Designing an antibody Fv against a DUF2789 domain-containing protein

The target is a DUF2789 domain-containing protein, or one domain of it: MDTTPVDLSHLFEQLGLEGQPNAIAQFMATHKLTSQIHFIEAPFWTQAQKSFLTEALEADAQWTELIEQLDTQLRKP

The starting Fv, numbered sequentially along each chain: VH: QVQLQESGAGLVKPSETLSLTCGVAGGYNRLLPKSWIRQPPGKGLEWIGEIYGEDSTNYNPSLKSRVTISVDTSKSQFSLKLSSVTAADTAVYYCARSIASKKGRLYFGYWGQGTLVTVSS VL: DIQMTQSPSILSASVGDRVTITCRASQSVSDKLAWYQQKPGKAPTLVIYDASTLQSGVPSRFSGTESGTEFTLTISSLQPDDFATYYCQQSDSYPWTFGQGTKLEIK

Predicted starting complex, target first:
């Protein structure tokens, strides 16, 4: 068993967002991206969230797969 | 260390399709845009288009009817197809991967070495 | 499309000189502007982004400034290694566009 898991709830909490499943689902339902808006450029990120996401993407470590999953979900209708 | 390398045929006949592949080592990073940029001999740079995420593409409107950029995530590669080429498409073709600034802006941080594609009979 | 106009097209200078290259955008691009250096036969390399931030590994003699829609790249003390063509590029609006280039010749 992995004793230090990261999941989408942990990512949301790092972003200062509610990490409960209902809150995540609501966030995804109300925040959508088109092909002309890159994930990091999305208008709904705060500057602090952009800084975290930028560092996480360049580090290409524990958060990368979760950020990719979030991006995919935000582009679904 | 991020490294990019273009490959593909260097000679293409007029009216045919130009096809290139870019391999990305040391940091493909699906969410950072991968772009194709070209430079006709002795001239400036033109952004062709980009791909990021699973299927998000943006193309230069001047070329969009002829351009397809695609990705093979299993090989950490992305490719360019440019259809119906003419002599005006003769250029050095670069692939590039963007970096993100802390302000959330994107710039071409990593470039391949470039490959010359000549359109000639 | 946002047009990026560079001046001069060619700049001749001596080692040790302070040189300035200018780029003007046809409309506001905020500070979403990069400078690239390209040596003959090589790919461009990123020098400055966000108008004034140095890319990692770029010597501190390079700097960038902005005023309205005008952007400048300055090399404070020109070195032989700085011979190249320089391009500005805006990252404000698709399509991404480059200036036509400034060739810096060192005597």
């Amino acid at each position: 068993m992995d004793t230090t898991p990261v999941d989408l709830s942990h990512l949301f909490e790092q972003l200062g967002l509610e990490g409960q499943p209902n809150a995540i689902a609501q966030f995804m339902a109300t925040h959508k991206l088109t092909s002309q808006i890159h994930f990091i450029e999305a208008p709904f990120w705060t500057q602090a969230q952009k800084s975290f996401l930028t560092e996480a993407l360049e580090a290409d470590a524990q958060w990368t797969e979760l950020i990719e999953q979030l991006d995919t979900q935000l582009r679904k209708p | 260390q991020v490294q990019l390398q273009e490959s593909g045929a260097g000679l293409v006949k007029p009216s045919e399709t130009l096809s290139l592949t870019c391999g990305v080592a040391g940091g493909y990073n699906r969410l950072l845009p991968k772009s194709w940029i070209r430079q006709p001999p002795g001239k400036g740079l033109e952004w062709i288009g980009e791909i990021y995420g699973e299927d998000s593409t943006n193309y230069n409107p001047s070329l969009k009817s002829r351009v397809t950029i695609s990705v093979d995530t299993s090989k950490s590669q992305f490719s360019l197809k440019l259809s119906s080429v003419t002599a005006a498409d003769t250029a050095v073709y670069y692939c590039a991967r963007s970096i993100a600034s802390k302000k959330g802006r994107l710039y071409f941080g990593y470039w391949g070495q470039g490959t010359l594609v000549t359109v000639s009979s | 499309d946002i047009q990026m106009t560079q001046s001069p097209s060619i700049l001749s200078a001596s080692v040790g000189d302070r040189v300035t290259i200018t780029c003007r955008a046809s409309q506001s691009v905020s500070d979403k502007l990069a400078w690239y250096q390209q040596k003959p036969g090589k790919a461009p390399t990123l020098v400055i982004y966000d108008a004034s931030t140095l890319q990692s590994g770029v010597p501190s003699r390079f700097s960038g400034t902005e005023s309205g829609t005008e952007f400048t790249l300055t090399i404070s003390s020109l070195q032989p290694d700085d011979f190249a063509t320089y391009y500005c590029q805006q990252s404000d609006s698709y399509p991404w566009t480059f200036g036509q280039g400034t060739k810096l010749e060192i005597k």

Every structure and every effect on binding described here is a computed prediction, not a measurement.

1. What happens with arginine in place of heavy Gly104, in CDR-H3? Result: this design is far inferior by the score to the starting Fv, which remains the running best. The glycine only grazes target Ile40, Glu41 and Lys50, and with arginine there is no reliable prediction of how the proteins meet. The loop may lie too close to the target to fit a long side chain, or may need glycine's backbone freedom.

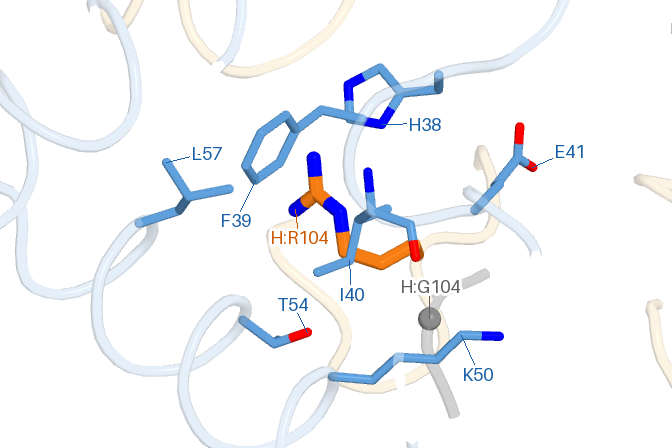
Arginine (orange) in place of heavy Gly104 (gray), laid onto the earlier pose, with target residues including Ile40, Glu41 and Lys50 in blue. These views use one predicted model apiece and draw its polar contacts as dashes; the text follows the consensus of the predictions, so the two can differ.

2. How does arginine in place of the neighboring heavy Lys103 fare? Result: the score puts it about level with the running best, so lysine stays. Either residue makes only glancing contact with target Gln47 and Lys50. Trading one long, positive side chain for another probably matters little where so little touches.

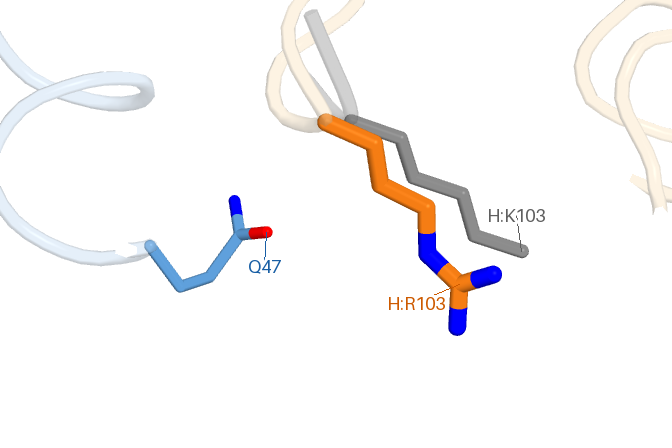
Arginine in place of heavy Lys103, beside target Gln47.

3. What about isoleucine in place of heavy Lys102, also in CDR-H3? Result: it roughly ties the running best and is not kept. The salt bridge to target Glu55 disappears, while the backbone hydrogen bond to target Gln47 survives. Elsewhere, hydrogen bonds rearrange: heavy Glu50 replaces heavy Leu31 as a partner of target His38, and heavy Tyr52 moves from target Ser35 to Phe39 and Asp71. The salt bridge seems either dispensable or offset by these gains.

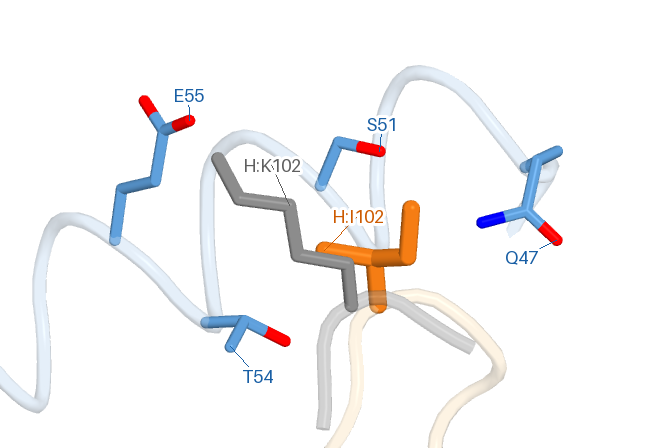
Isoleucine in place of heavy Lys102, with target Gln47, Ser51, Thr54 and Glu55.

4. What follows from two CDR-H3 changes, alanine in place of heavy Ser101 and lysine in place of heavy Leu106? Result: the pair is inferior by a wide margin and is dropped. In the running best, the serine's backbone hydrogen-bonds to target Thr54, and the leucine rests against target His38, Ile40 and Glu41. The new complex is too uncertain to read. Putting a charge against target Ile40 could be costly, but this design alone cannot separate the changes.

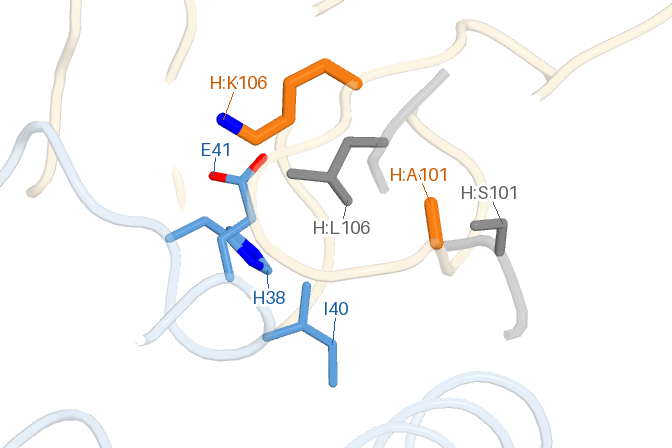
Lysine in place of heavy Leu106 and alanine in place of heavy Ser101, laid onto the earlier pose near target His38, Ile40 and Glu41.

5. How does the Fv respond to lysine in place of heavy Arg30 in CDR-H1, with arginine in place of heavy Tyr52 and glutamine in place of heavy Ser56 in CDR-H2? Result: it is far inferior by the score, and all three are discarded. Lysine still touches target Glu68 but loses the salt bridge. The new arginine keeps tyrosine's contact with target His38 but not its hydrogen bond to the target Ser35 backbone, and glutamine merely brushes target Ser35 and Arg75. New CDR-H3 packing on target Ile40 and Ser51 apparently cannot compensate.

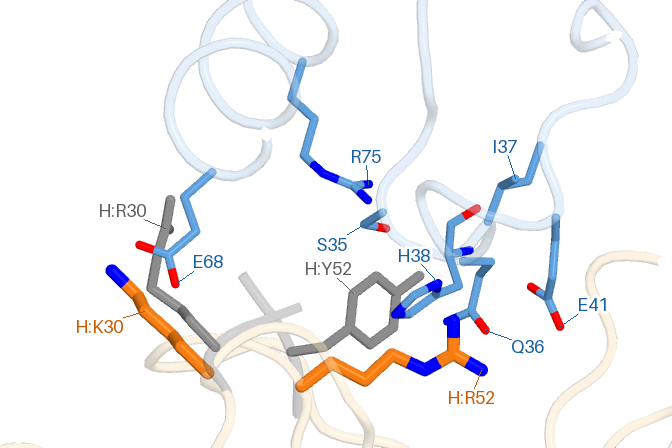
Arginine in place of heavy Tyr52 and lysine in place of heavy Arg30, with target residues including Ser35, His38 and Glu68.

6. What does glutamine in place of heavy Leu106 do? Result: the design is greatly inferior to the running best, so leucine stays. Its packing against target His38, Ile40 and Glu41 gives way to a faint touch on His38. The Fv shifts, making some new contacts but pulling heavy Leu31 and Pro33 out of their interactions with target His38. Glutamine is close to leucine in size, which suggests that the polar amide is the difficulty.

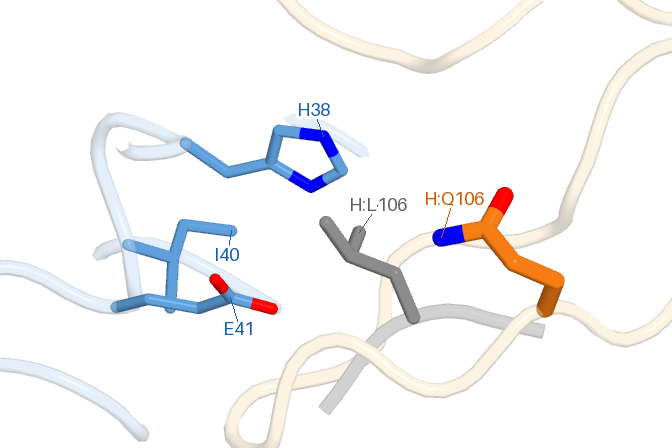
Glutamine in place of heavy Leu106, with target His38, Ile40 and Glu41.

7. What is the effect of glycine in place of heavy Pro33, in CDR-H1? Result: by the score it is far inferior, and proline is retained. The proline ring lies against target His38, whereas the glycine design cannot be placed with confidence. Glycine removes both a packing surface and a restraint on the backbone, and either loss could matter.

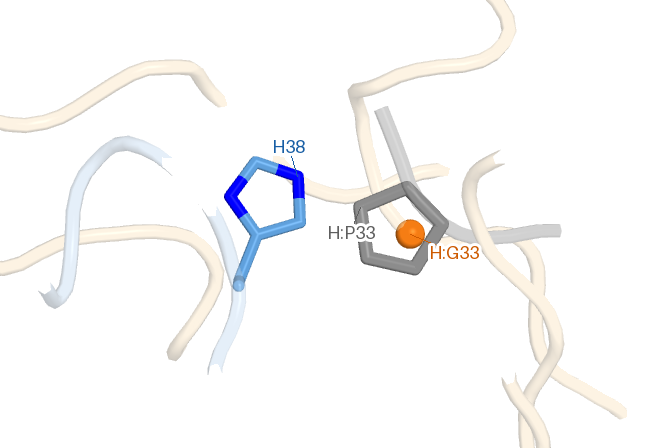
Glycine in place of heavy Pro33, beside target His38.

8. What if histidine in place of heavy Pro33 joins two CDR-H3 changes, leucine in place of heavy Arg97 and tyrosine in place of heavy Leu106? Result: the combination is heavily inferior and is set aside. No dependable pose emerges. The original proline and leucine both pack against target His38, and the arginine forms a salt bridge with target Glu58. Larger rings may crowd that histidine, and leucine cannot pair with a glutamate, but the blame cannot be divided.

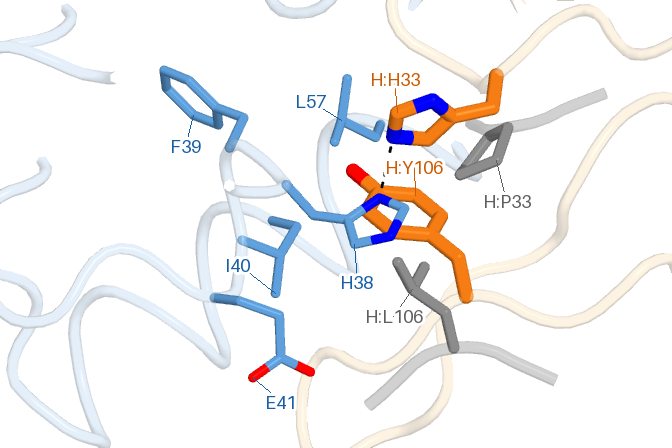
Tyrosine in place of heavy Leu106 and histidine in place of heavy Pro33, with target residues including His38, Ile40 and Glu41.

9. How do leucine in place of heavy Arg30, aspartate in place of heavy Asn58 in CDR-H2, and phenylalanine in place of heavy Arg97 fare together? Result: the score rates them far inferior, and none is kept. The arginines pair with target Glu68 and Glu58, and the asparagine hydrogen-bonds to the target Ser35 backbone. Their replacements yield no trustworthy complex. Removing two positive charges and adding a negative one plausibly suits this acidic surface poorly.

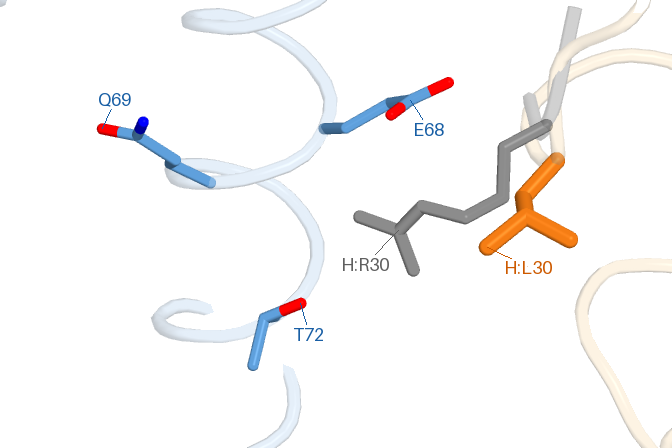
Leucine in place of heavy Arg30, with target Glu68, Gln69 and Thr72.

10. What does lysine in place of heavy Leu106 do by itself? Result: it is far inferior by the score and is rejected. Where leucine settles on target His38, Ile40 and Glu41, lysine leaves the pose unresolved. This change alone could therefore account for design 4. Nearby target Glu41 apparently does not make this a good home for a positive charge.

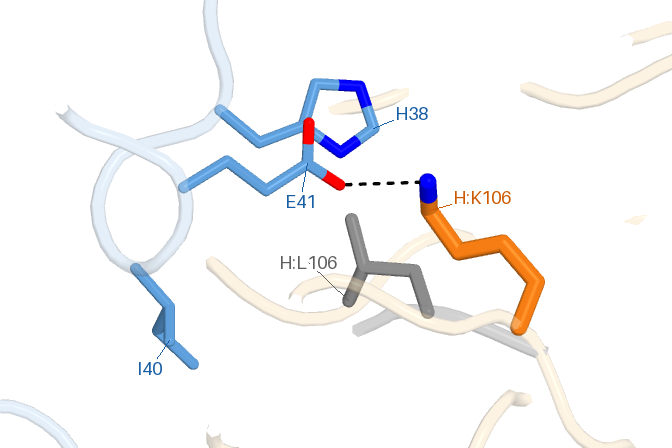
Lysine in place of heavy Leu106, near target His38, Ile40 and Glu41.

11. And histidine in place of heavy Leu106? Result: this too is inferior by a large margin, leaving the running best unchanged. No reliable pose shows what becomes of leucine's contacts. Taken with glutamine and lysine, this polar ring suggests that the patch around target Ile40 prefers a nonpolar side chain of leucine's shape.

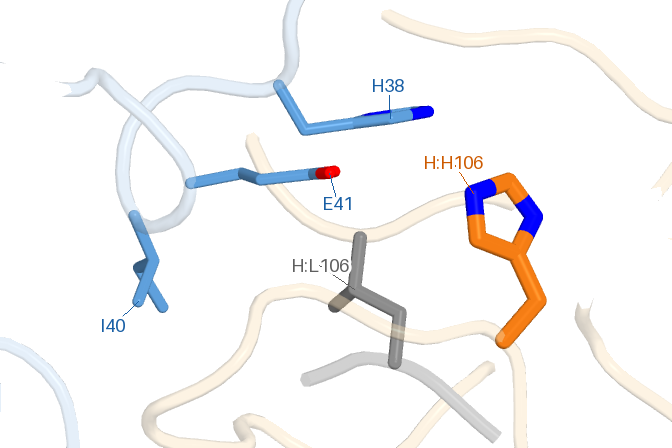
Histidine in place of heavy Leu106, with target His38, Ile40 and Glu41.

12. What comes of isoleucine in place of heavy Ser56, in CDR-H2? Result: the design is superior by the score and becomes the running best. Serine packs only against target Ser35, while isoleucine also reaches target Arg75. The larger nonpolar group probably lies along the hydrocarbon stretch of that arginine, since even charged residues offer surface for packing.

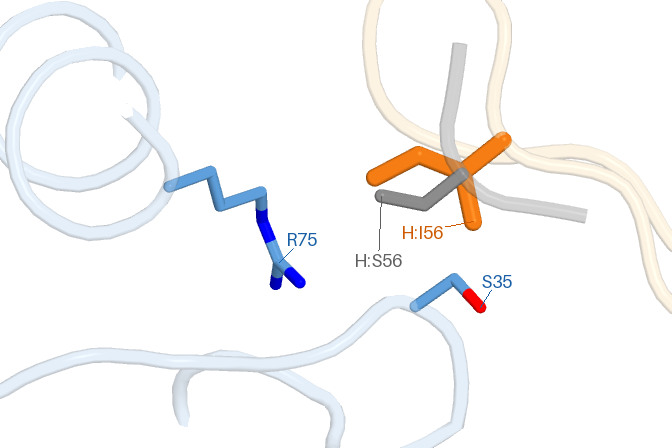
Isoleucine in place of heavy Ser56, with target Ser35 and Arg75.

13. With heavy Ile56 carried forward, how does leucine in place of heavy Lys102 perform? Result: it is about equal to the running best and is not adopted. Leucine keeps the backbone hydrogen bond to target Gln47 and trades the target Glu55 salt bridge for packing on Ser51 and Thr54. Target His38 gains hydrogen bonds with heavy Glu50 and light Tyr94 but loses the one with heavy Leu31, and heavy Arg30 loses its salt bridge. Gains and losses seem to cancel.

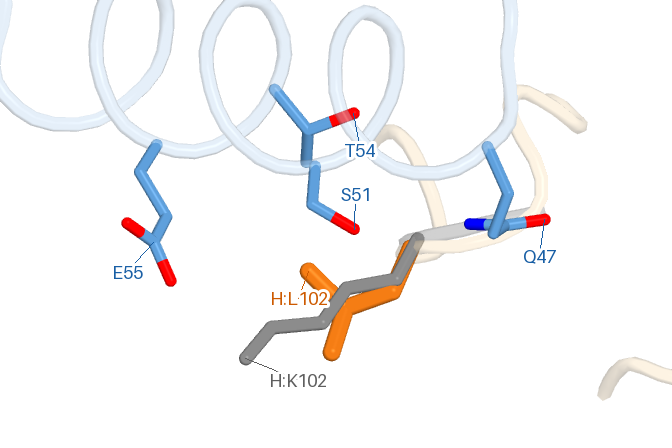
Leucine in place of heavy Lys102, with target Gln47, Ser51, Thr54 and Glu55.

14. What happens with arginine in place of heavy Asn29, in CDR-H1, plus isoleucine in place of heavy Lys102? Result: superior by the score, this design takes over as the running best. Asparagine offers a hydrogen bond to the target Leu57 backbone. Arginine instead bonds to the target Glu58 backbone, and both packs against and forms salt bridges with target Glu58 and Asp60. Isoleucine keeps the bond to target Gln47 and gives up Glu55. Heavy Leu32 gains contact with target Leu57, while heavy Tyr52 and Ile56 let go of target Ser35, and heavy Leu31 of target Asp71. Because the isoleucine makes little difference in design 3, arginine is the likelier source of the gain, although the backgrounds differ.

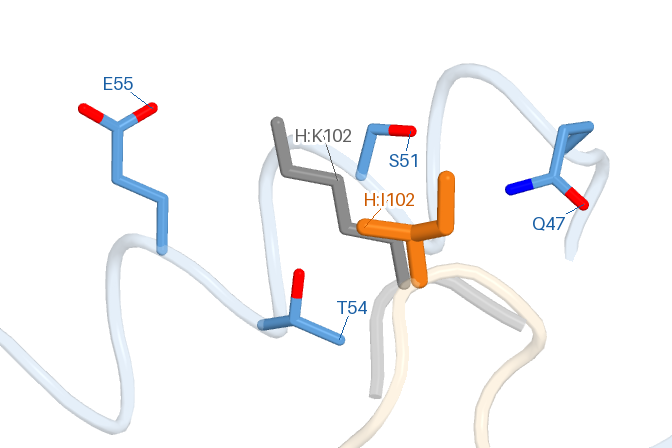
Isoleucine in place of heavy Lys102, near target Gln47, Ser51, Thr54 and Glu55.

15. What about tyrosine in place of heavy Arg30 and phenylalanine in place of heavy Leu31 in CDR-H1, with tryptophan in place of light Tyr94 in CDR-L3? Result: the score ranks the trio superior, and all three enter the running best. Tyrosine replaces the salt bridge to target Glu68 with a hydrogen bond, packs against target Thr64 and Glu68, and bonds through its backbone to target Asp60. Phenylalanine retains leucine's contacts with target His38, Leu57, Ile67 and Glu68 and adds Asp71. Tryptophan only skims target Gln36, against which light Tyr94 packs. The contacts suggest that the CDR-H1 rings cover the target more fully, but no change is tested alone.

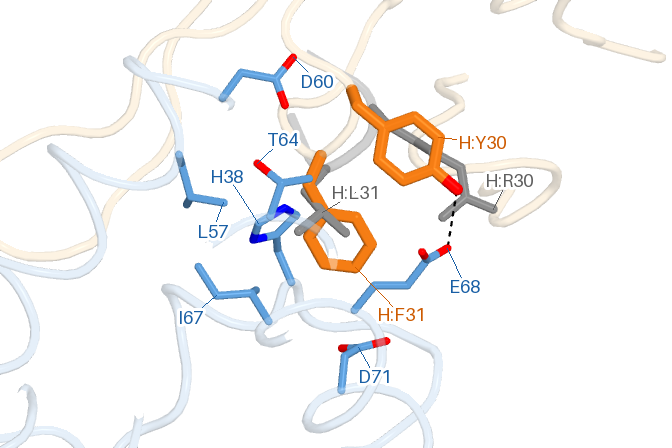
Phenylalanine in place of heavy Leu31 and tyrosine in place of heavy Arg30, with target residues including Leu57, Thr64, Ile67 and Glu68.

16. How do arginine in place of heavy Tyr30 and glycine in place of heavy Ile102 fare? Result: they are inferior by the score, and the running best stands. Arginine restores the salt bridge to target Glu68 but loses the packing on Thr64 and Glu68. Glycine gives up the contact that isoleucine now makes with target Ser51. Both positions keep their backbone hydrogen bonds, so lost packing at either or both is the likely cost.

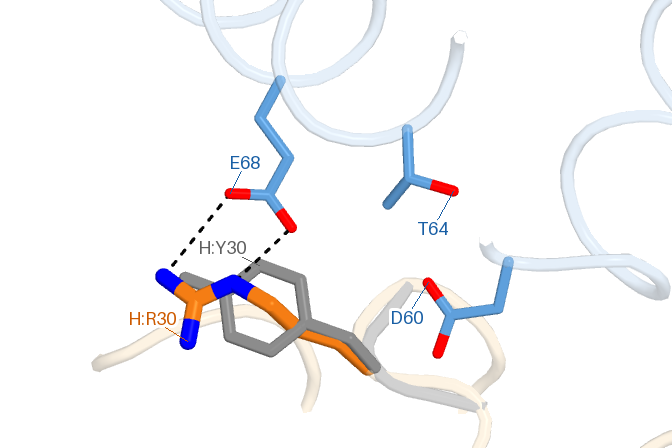
Arginine in place of heavy Tyr30, with target Asp60, Thr64 and Glu68.

The overall best is design 15, which is far superior to the start by the score and has a confidently predicted interface. It carries heavy Arg29, Tyr30, Phe31, Ile56 and Ile102, along with light Trp94.

Its sequence: VH: QVQLQESGAGLVKPSETLSLTCGVAGGYRYFLPKSWIRQPPGKGLEWIGEIYGEDITNYNPSLKSRVTISVDTSKSQFSLKLSSVTAADTAVYYCARSIASIKGRLYFGYWGQGTLVTVSS VL: DIQMTQSPSILSASVGDRVTITCRASQSVSDKLAWYQQKPGKAPTLVIYDASTLQSGVPSRFSGTESGTEFTLTISSLQPDDFATYYCQQSDSWPWTFGQGTKLEIK

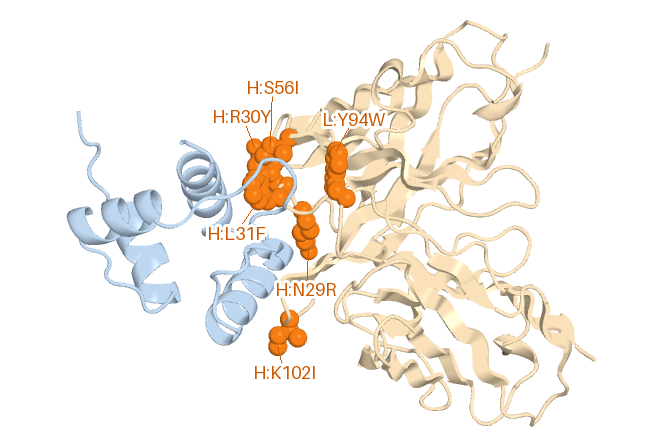
The whole final complex, with the target pale blue, the Fv pale orange and the side chains that differ from the start as orange spheres.

The predictions favor an interface carried by CDR-H1 and CDR-H3. In CDR-H1, they favor arginine at heavy 29 beside target Glu58 and Asp60, and aromatic rings at heavy 30 and 31 over target Leu57, Thr64, Ile67 and Glu68, though this evidence comes from combined changes. Around target His38 and Ile40, single changes support keeping proline at heavy 33, glycine at heavy 104 and leucine at heavy 106. Heavy Tyr52 on target His38 and heavy Arg97 on target Glu58 also look worth keeping, although neither is changed alone. Isoleucine is favored over serine at heavy 56, even though it is not among the final design's main contacts. Heavy 102 bonds through its backbone and tolerates lysine, leucine or isoleucine, while heavy 103 accepts lysine or arginine.

The predictions disfavor polar or charged side chains at heavy 106, a bulky arginine at heavy 104, a flexible glycine at heavy 33, and stripping several positive charges from the loops that face the target's acidic residues.